# Shaping a helical minibinder against an SCP2 domain protein

The target is an SCP2 domain-containing protein from Sulfolobaceae: MKFPSLEWAQKLCAEINGINIDEIKSWNWNILFILKNVQNRNMKFKVNIKEGKCLGVEEGENLDADYVIEGEYSVWKSILLGELDLAVALLSGKLKLVNGDKLNLIRHIRAAVNIASIVRGRGITNDLEIL

The starting design is a 69-residue minibinder: MTREEAIQKYKDDVENANEDLPLMLEKVENQGDLSKKEKRRLAKEATKLHKELLVEAKEDFIQDLKEAN

A model of the two together, with the target as the first chain:
């Protein structure tokens, strides 16, 4: 399967649902991820999380979200591969929080980093065609 | 929210912020693609963010006490 793609984002959503972490059970947000310059176009994926479960993913242009996080494709790719820590990317400005409560995002970033590590250890990067 | 719940939430927010700073500083230090100058810059940003979290925790606490009962 290709990264980035809706198919991959749906697989990530399913992997999140397989994680049982008490810290995220209070999460009731949607998050828009914007990947800039994927082969000269921008790609946008909205992840809907309710009570710590990923209910679905949308790809499209008219997407509203509680948090909007934007960055270059190369930055997202480095995070996927574990070469760049998600929290460091946000701290450095390589990922930009375009909309949303910055300090609330930071309060929850440790759990997000843990989720990223868990899904990577479960092989979310296996058999990917990375563009 | 009760007054006791507001006090506990404030204590938790402060404890979490204080716990997060050294972990973030460790992540910055161990990030492989950063120069020494970038590591120093990001350590300053992490410290600034920590101070902002503490200010917000206090502001949230004051507001929570106003709404308590």
């Amino acid at each position: 399967m290709k990264f980035p793609s809706l198919e991959w984002a749906q697989k990530l959503c399913a992997e999140i649902n397989g994680i049982n972490i008490d810290e995220i059970k209070s999460w009731n947000w949607n998050i828009l991820f914007i990947l800039k310059n994927v082969q000269n176009r921008n790609m946008k994926f909205k992840v809907n999380i309710k009570e710590g479960k990923c209910l679905g993913v949308e790809e499209g242009e008219n997407l509203d979200a509680d948090y909007v996080i934007e960055g270059e494709y190369s930055v997202w790719k480095s995070i996927l591969l574990g070469e760049l820590d998600l929290a460091v990317a946000l701290l450095s400005g390589k990922l930009k929080l375009v909309n949303g409560d910055k300090l609330n995002l930071i309060r929850h970033i440790r759990a997000a980093v843990n989720i990223a590590s868990i899904v990577r250890g479960r092989g979310i990067t296996n058999d990917l065609e990375i563009l | 929210m009760t007054r006791e719940e507001a006090i506990q939430k404030y204590k938790d927010d402060v404890e979490n912020a204080n716990e997060d700073l050294p972990l973030m500083l460790e992540k910055v230090e161990n990030q492989g693609d950063l120069s020494k100058k970038e590591k120093r810059r990001l350590a300053k940003e992490a410290t600034k963010l920590h101070k902002e979290l503490l200010v917000e925790a206090k502001e949230d606490f004051i507001q929570d006490l106003k709404e308590a009962n």

The site on the target is mostly helical. A87, V88, L91, L103, I106, I109 and V113 form a hydrophobic surface, bordered by an acidic loop carrying E83, L84 and D85 and by the basic side chains of K102, R107 and R110. The binder covers it with two helices and their connecting loop.

Every structure and reported effect here comes from computational prediction, not measurement. Each variant is built on, and compared with, the best design so far, called the incumbent.

## 1. E19R, K27V and L53E

With E19R, K27V and L53E in place, the binder is predicted to underperform the starting design, which stays. On helix 1, R19 replaces a salt bridge to target R110 with a like-charge encounter, and V27 touches target D85 but cannot pair with its charge. On helix 2, E53 gives up the leucine's contact with target L103. Any of these could contribute.

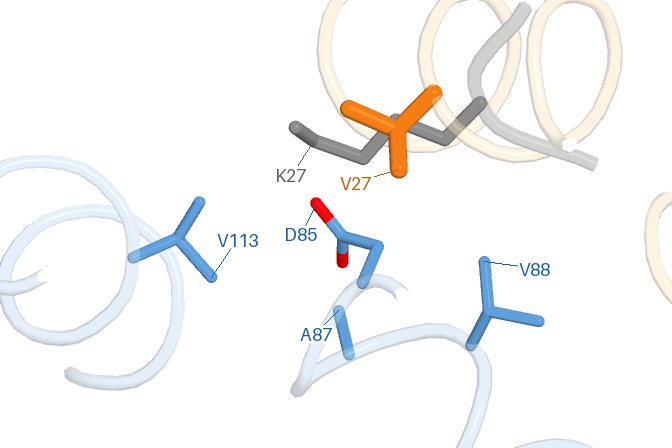
K27V, with the old side chain gray, the new one orange, and target D85, A87, V88 and V113 blue. Each close-up shows one of several predicted models, with close polar atoms joined by dashes; the text goes by what most predictions agree on, which may be fewer bonds.

## 2. K27N, L53E and A57Q

With K27N, L53E and A57Q applied, predicted binding is greatly reduced, and the variant is dropped. N27 hydrogen bonds to target D85 where lysine made a salt bridge. E53 shifts from target L103 to R107, which binder position 57 only grazes before and after. Both variants so far remove the charge at 27 and introduce E53, so those effects cannot be separated.

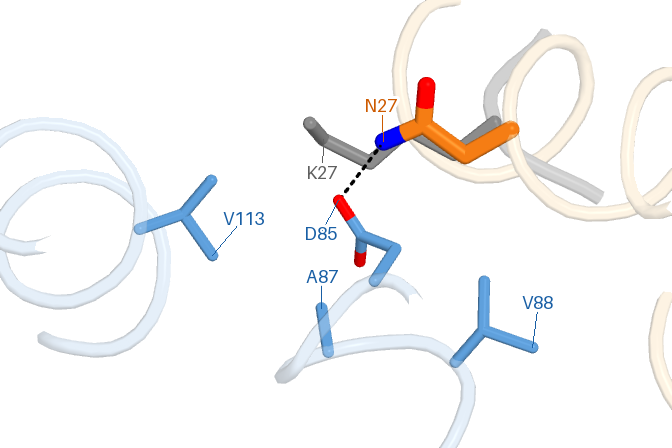
K27N beside target D85, A87, V88 and V113.

## 3. D20L, V28I and A57L

In the D20L, V28I and A57L variant, modelled recognition of the target is about equal to that of the incumbent, which is retained. L20 trades a salt bridge with target R110 for hydrophobic contact with I106 and I109. I28 reaches target L91 and L57 rests against target R107, while binder D13 replaces E56 as that arginine's charge partner. Gains and losses may simply cancel.

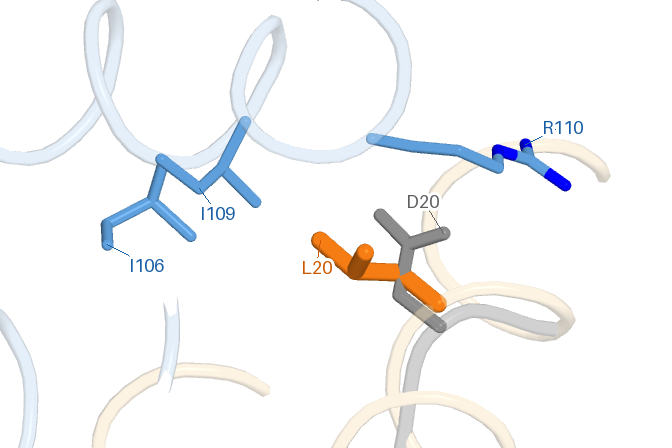
D20L with target I106, I109 and R110.

## 4. K27R, V28I and E45V

On substituting K27R, V28I and E45V, binding to the target rises, per the model, and this variant becomes the incumbent. R27 keeps the salt bridge to target D85 and also reaches V113. I28, one carbon larger than valine, settles against target L91, which V28 hardly met. V45 keeps its position's contact with that same leucine while shedding a charge. A more hydrophobic surround plausibly suits L91, though no single substitution can take the credit.

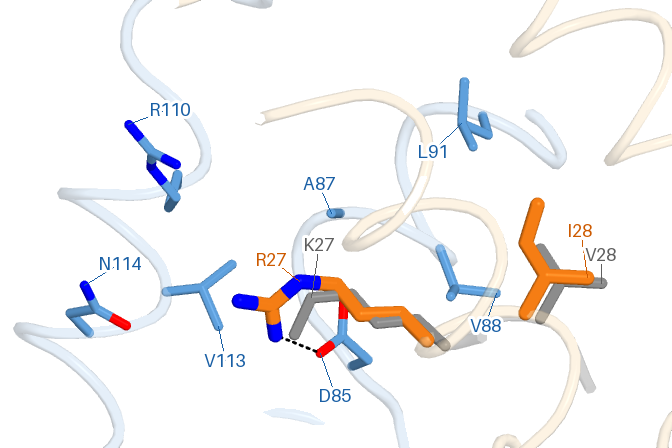
K27R and V28I among target residues including D85, V88, L91 and V113.

## 5. V45Y, E52L and L53Y

Against the incumbent, V45Y, E52L and L53Y are predicted to make a much poorer binder, and none is kept. Y45 hydrogen bonds to target K102 and Y53 to target R107, but binder positions 52, 53 and 56 all loosen from target L103. Binder L49 moves from target I106 to L103, and binder E19 loses its salt bridge to target R110. The bulky rings may disturb how helix 2 sits.

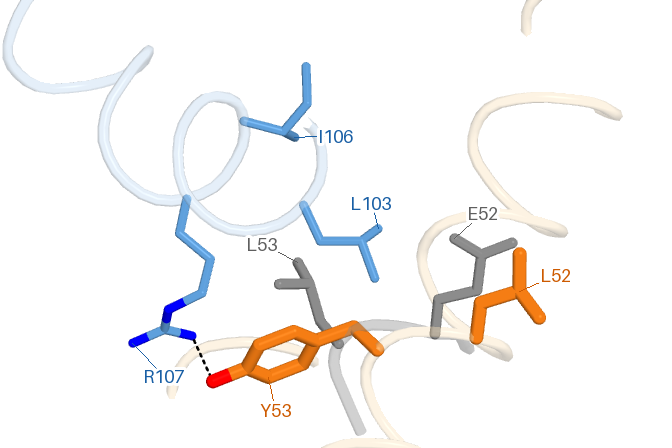
L53Y and E52L near target L103, I106 and R107.

## 6. L23M, L34A and E56D

For the L23M, L34A and E56D variant, computed affinity is lower, so the incumbent stands. M23 still lies against target R110, and D56 still contacts target L103 and pairs with R107, now clear of the like charge on D101. In the binder's loop, A34 loses only a glancing contact with target V88. These small changes do not explain the decline.

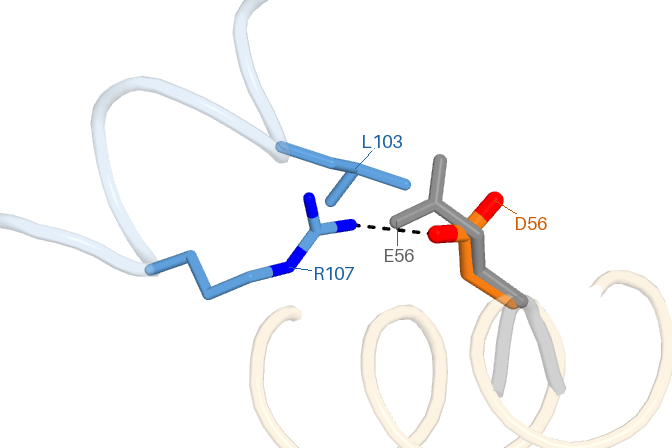
E56D with target L103 and R107.

## 7. R27L, I28L and E56A

With R27L, I28L and E56A in place, the binder is expected to fall short of the incumbent and is set aside. L28 contacts both V88 and L91 on the target, but the salt bridges from binder 27 to target D85 and from binder 56 to target R107 disappear. Binder D60 picks up R107, while binder L49 leaves target I106. The missing charge pairs are a plausible cause.

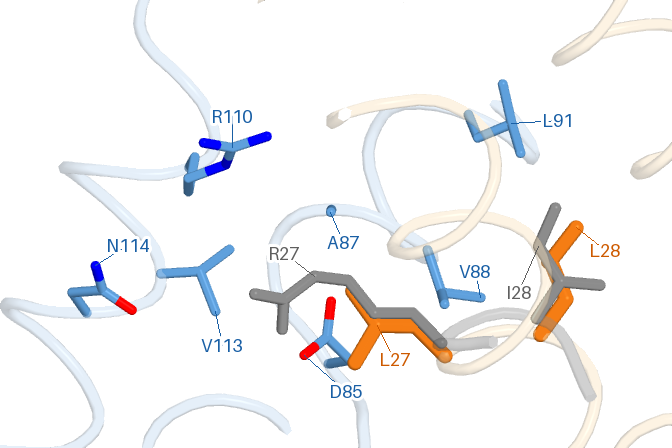
R27L and I28L among target residues including D85, V88, L91 and V113.

## 8. Q31E

With Q31E applied, modelled binding is reduced, and glutamine stays. From the binder's loop, Q31 hydrogen bonds to the target backbone at E83 and D85 while lying against L84 and V88. Glutamate has nearly the same shape and preserves all of this except the bond to E83. An amide can donate a hydrogen bond and a carboxylate cannot, which probably matters here, as may the added negative charge beside an acidic loop.

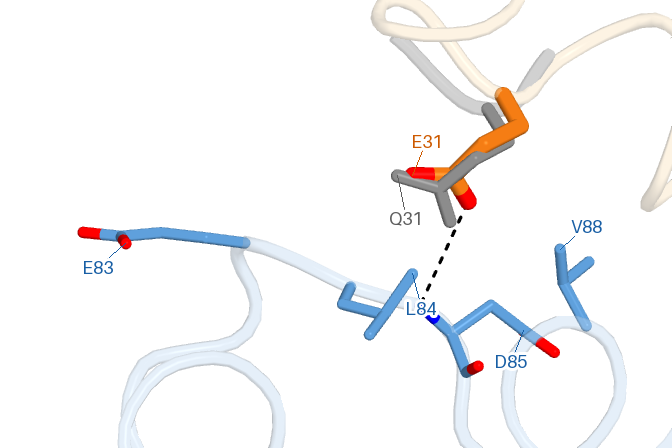
Q31E beside target E83, L84, D85 and V88.

## 9. L42I

In the L42I variant, predicted recognition roughly matches the incumbent's, and leucine is retained. Either isomer sits against target L91 and S92 from helix 2, suggesting some freedom in where the side chain branches. Elsewhere, binder R41 gains a hydrogen bond to the backbone of target S92, and binder E19 loses its pairing with target R110.

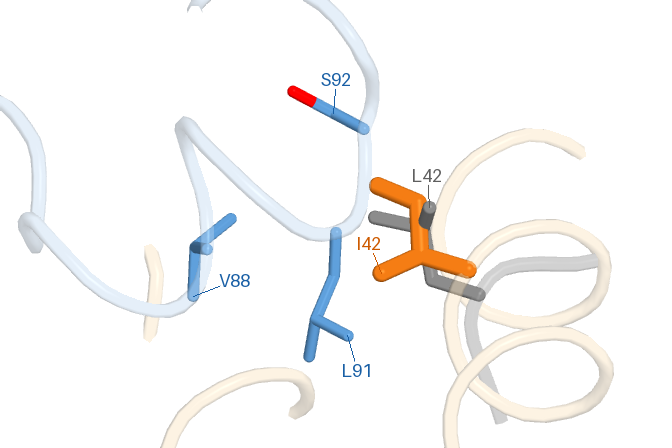
L42I with target V88, L91 and S92.

## 10. R27Y

On substituting R27Y, binding drops sharply, per the model, so arginine remains. Tyrosine lies against target D85 and A87, but the salt bridge to D85 and the contact with V113 are gone, and binder M24 no longer meets target A87. As a lone substitution, this is the clearest sign that bulk at 27 is probably no replacement for positive charge.

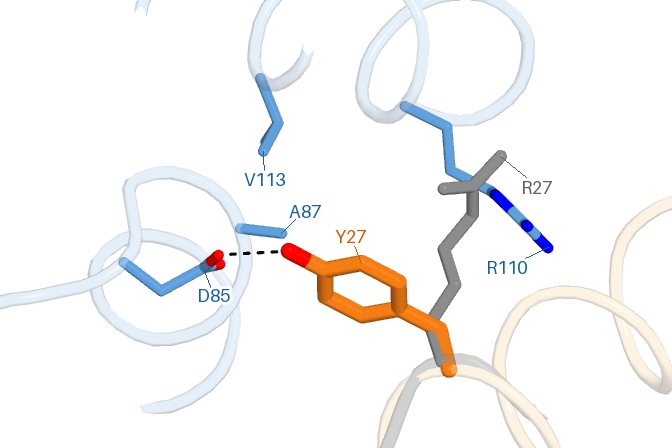
R27Y, with the old binder laid onto the new pose, near target D85, A87, R110 and V113.

## 11. A46Y, L49F and E52F

Against the incumbent, A46Y, L49F and E52F are predicted to leave a far poorer binder, and all are discarded. The original helix 2 residues contact target L91, I106 and L103, respectively. The variant cannot be placed reliably on the target, so its contacts are unknown. Crowding by three aromatic rings on one helical face is a reasonable guess.

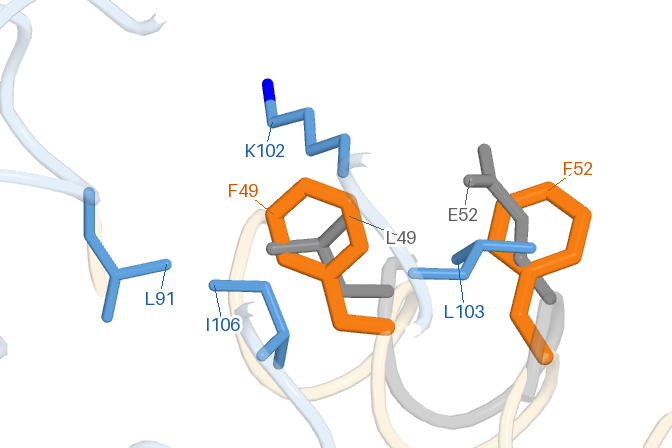
L49F and E52F with target L91, K102, L103 and I106.

## 12. E52V

For the E52V variant, expected affinity is lower than the incumbent's, and glutamate is kept. Valine still touches target L103, binder D60 gains a salt bridge to target R107, and binder E56 is no longer close to target D101. Nothing in these contacts accounts for the loss, although a β-branched residue may suit the helix less well.

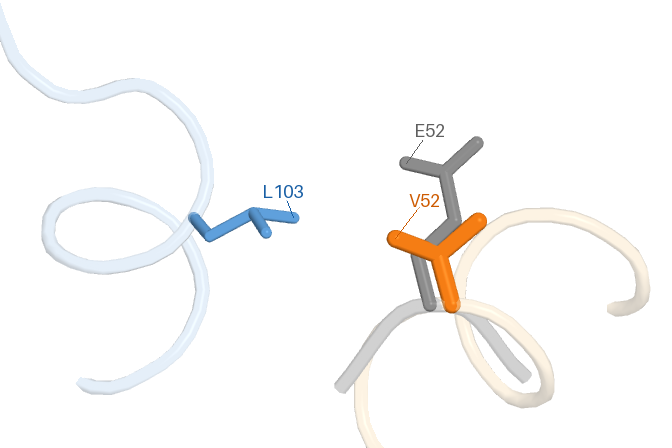
E52V beside target L103.

## 13. R27L, L34F and E56A

With R27L, L34F and E56A in place, the binder is predicted to trail the incumbent by a wide margin and is not carried forward. F34 spreads over target L84, V88, S92 and K94, where leucine only brushed V88. As in variant 7, however, binder positions 27 and 56 lose their salt bridges, and binder D60 takes up target R107. The extra loop contact does not rescue that pair of substitutions.

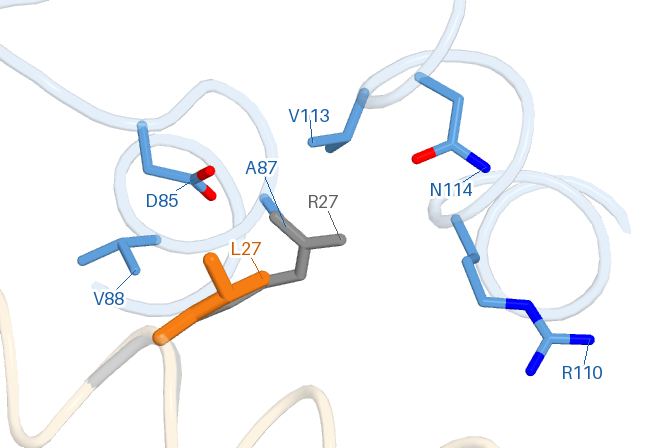
R27L among target residues including D85, A87, V88 and V113.

## 14. Q31V

With Q31V applied, computed binding is strongly reduced, and the incumbent is unchanged. Valine keeps contact with target V88 but loses L84 and the backbone hydrogen bonds to both E83 and D85. Glutamate preserved part of that arrangement and cost less, which suggests that both the reach and the amide of glutamine matter.

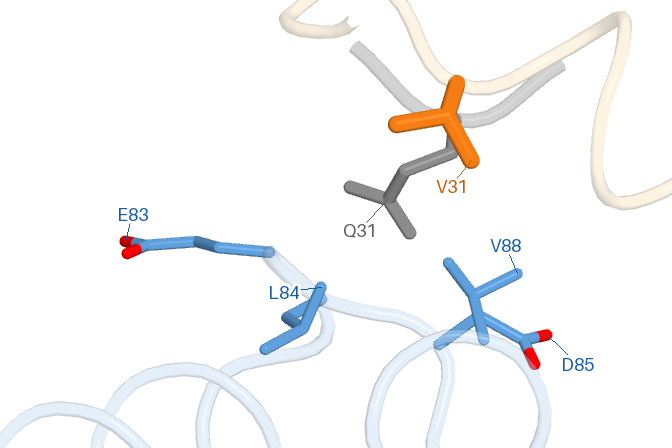
Q31V beside target E83, L84, D85 and V88.

## 15. L23F

In the L23F variant, predicted recognition of the target is improved, making this the new incumbent. From helix 1, the phenyl ring keeps leucine's contact with target R110 and extends to V113, which binder R27 relinquishes. Binder N16 now hydrogen bonds to target R110, binder E19 lies against it, and binder M24 moves from target A87 to I106. A flat aromatic face is a good partner for arginine and may help organize its neighbours.

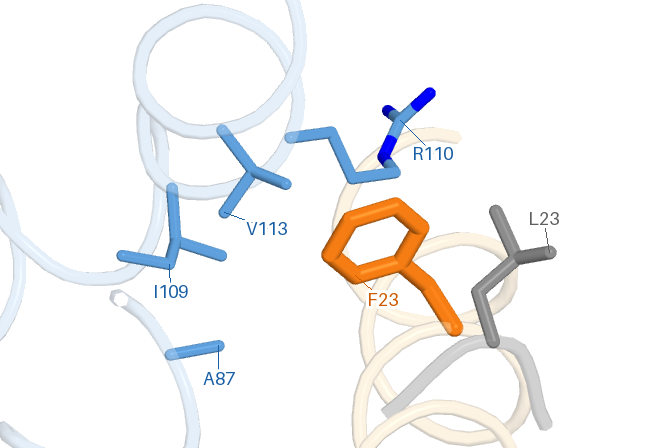
L23F with target A87, I109, R110 and V113.

## 16. A46W

On substituting A46W, modelled binding falls steeply, and alanine stays. Tryptophan touches target I106 and I109 as well as L91, alanine's only partner. Yet binder M24 loses target I106, binder L49 loses target K102, and binder E19 no longer lies against target R110. The indole may be wedging into an already filled space, a reading consistent with variant 11, which also put a ring here.

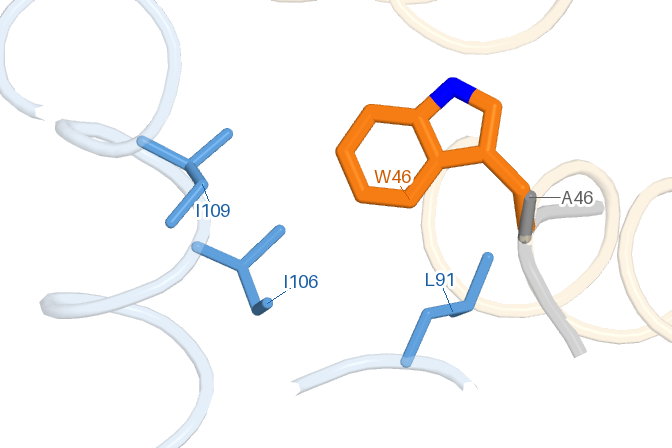
A46W with target L91, I106 and I109.

## 17. L49E

Against the incumbent, L49E is predicted to give a poorer binder and is not adopted. Leucine rests against target K102 and I106, while glutamate forms a salt bridge with the first and still touches the second. On the binder's other helix, N16, E19 and D20 each lose an interaction with target R110. The new charge pair may not repay those losses or the cost of putting a carboxylate against a hydrophobic residue.

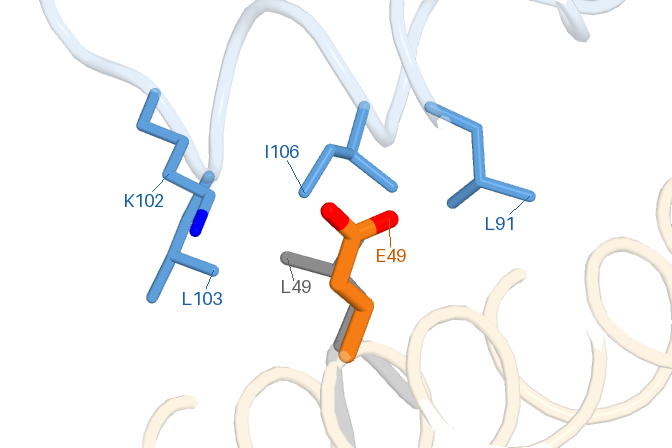
L49E with target L91, K102, L103 and I106.

## The final design

The best design is variant 15, which carries L23F, K27R, V28I and E45V: MTREEAIQKYKDDVENANEDLPFMLERIENQGDLSKKEKRRLAKVATKLHKELLVEAKEDFIQDLKEAN

It is predicted to bind far better than the starting design, and its interface is modelled with confidence.

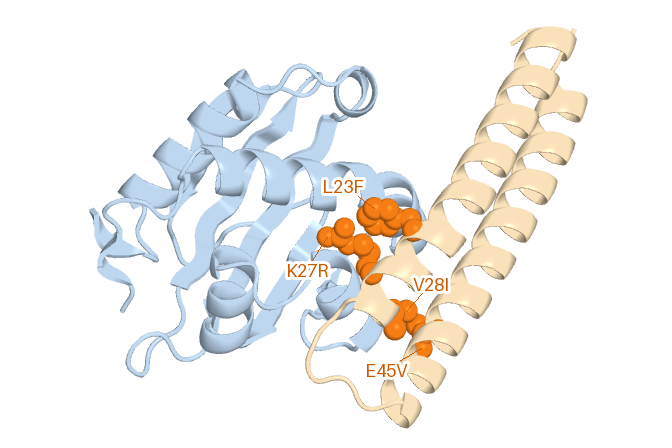
The final complex, with the target pale blue, the binder pale orange, and side chains that differ from the start as orange spheres.

## What this target wants from a binder

At the target's acidic loop, the predictions favor a long, positive side chain at binder position 27 to pair with D85, and glutamine at binder position 31 to hydrogen bond with the backbone. At target R110, they favor phenylalanine over leucine at binder position 23, accompanied by polar N16 and acidic E19 and D20. Binder E56 pairs with target R107, though its contribution is never isolated.

Between these edges, the favored side chains are hydrophobic and modest in size. Binder M24, I28, L42 and A46 gather around target L91, with isoleucine also tolerated at 42. Binder L49 covers target I106, and binder E52 and L53 meet target L103.

The predictions argue against removing the charge at 27 or the amide at 31, and against a large ring at 46, a carboxylate at 49 or valine at 52. They favor added contact where it leaves the polar pairings at the edges intact and the hydrophobic centre uncrowded.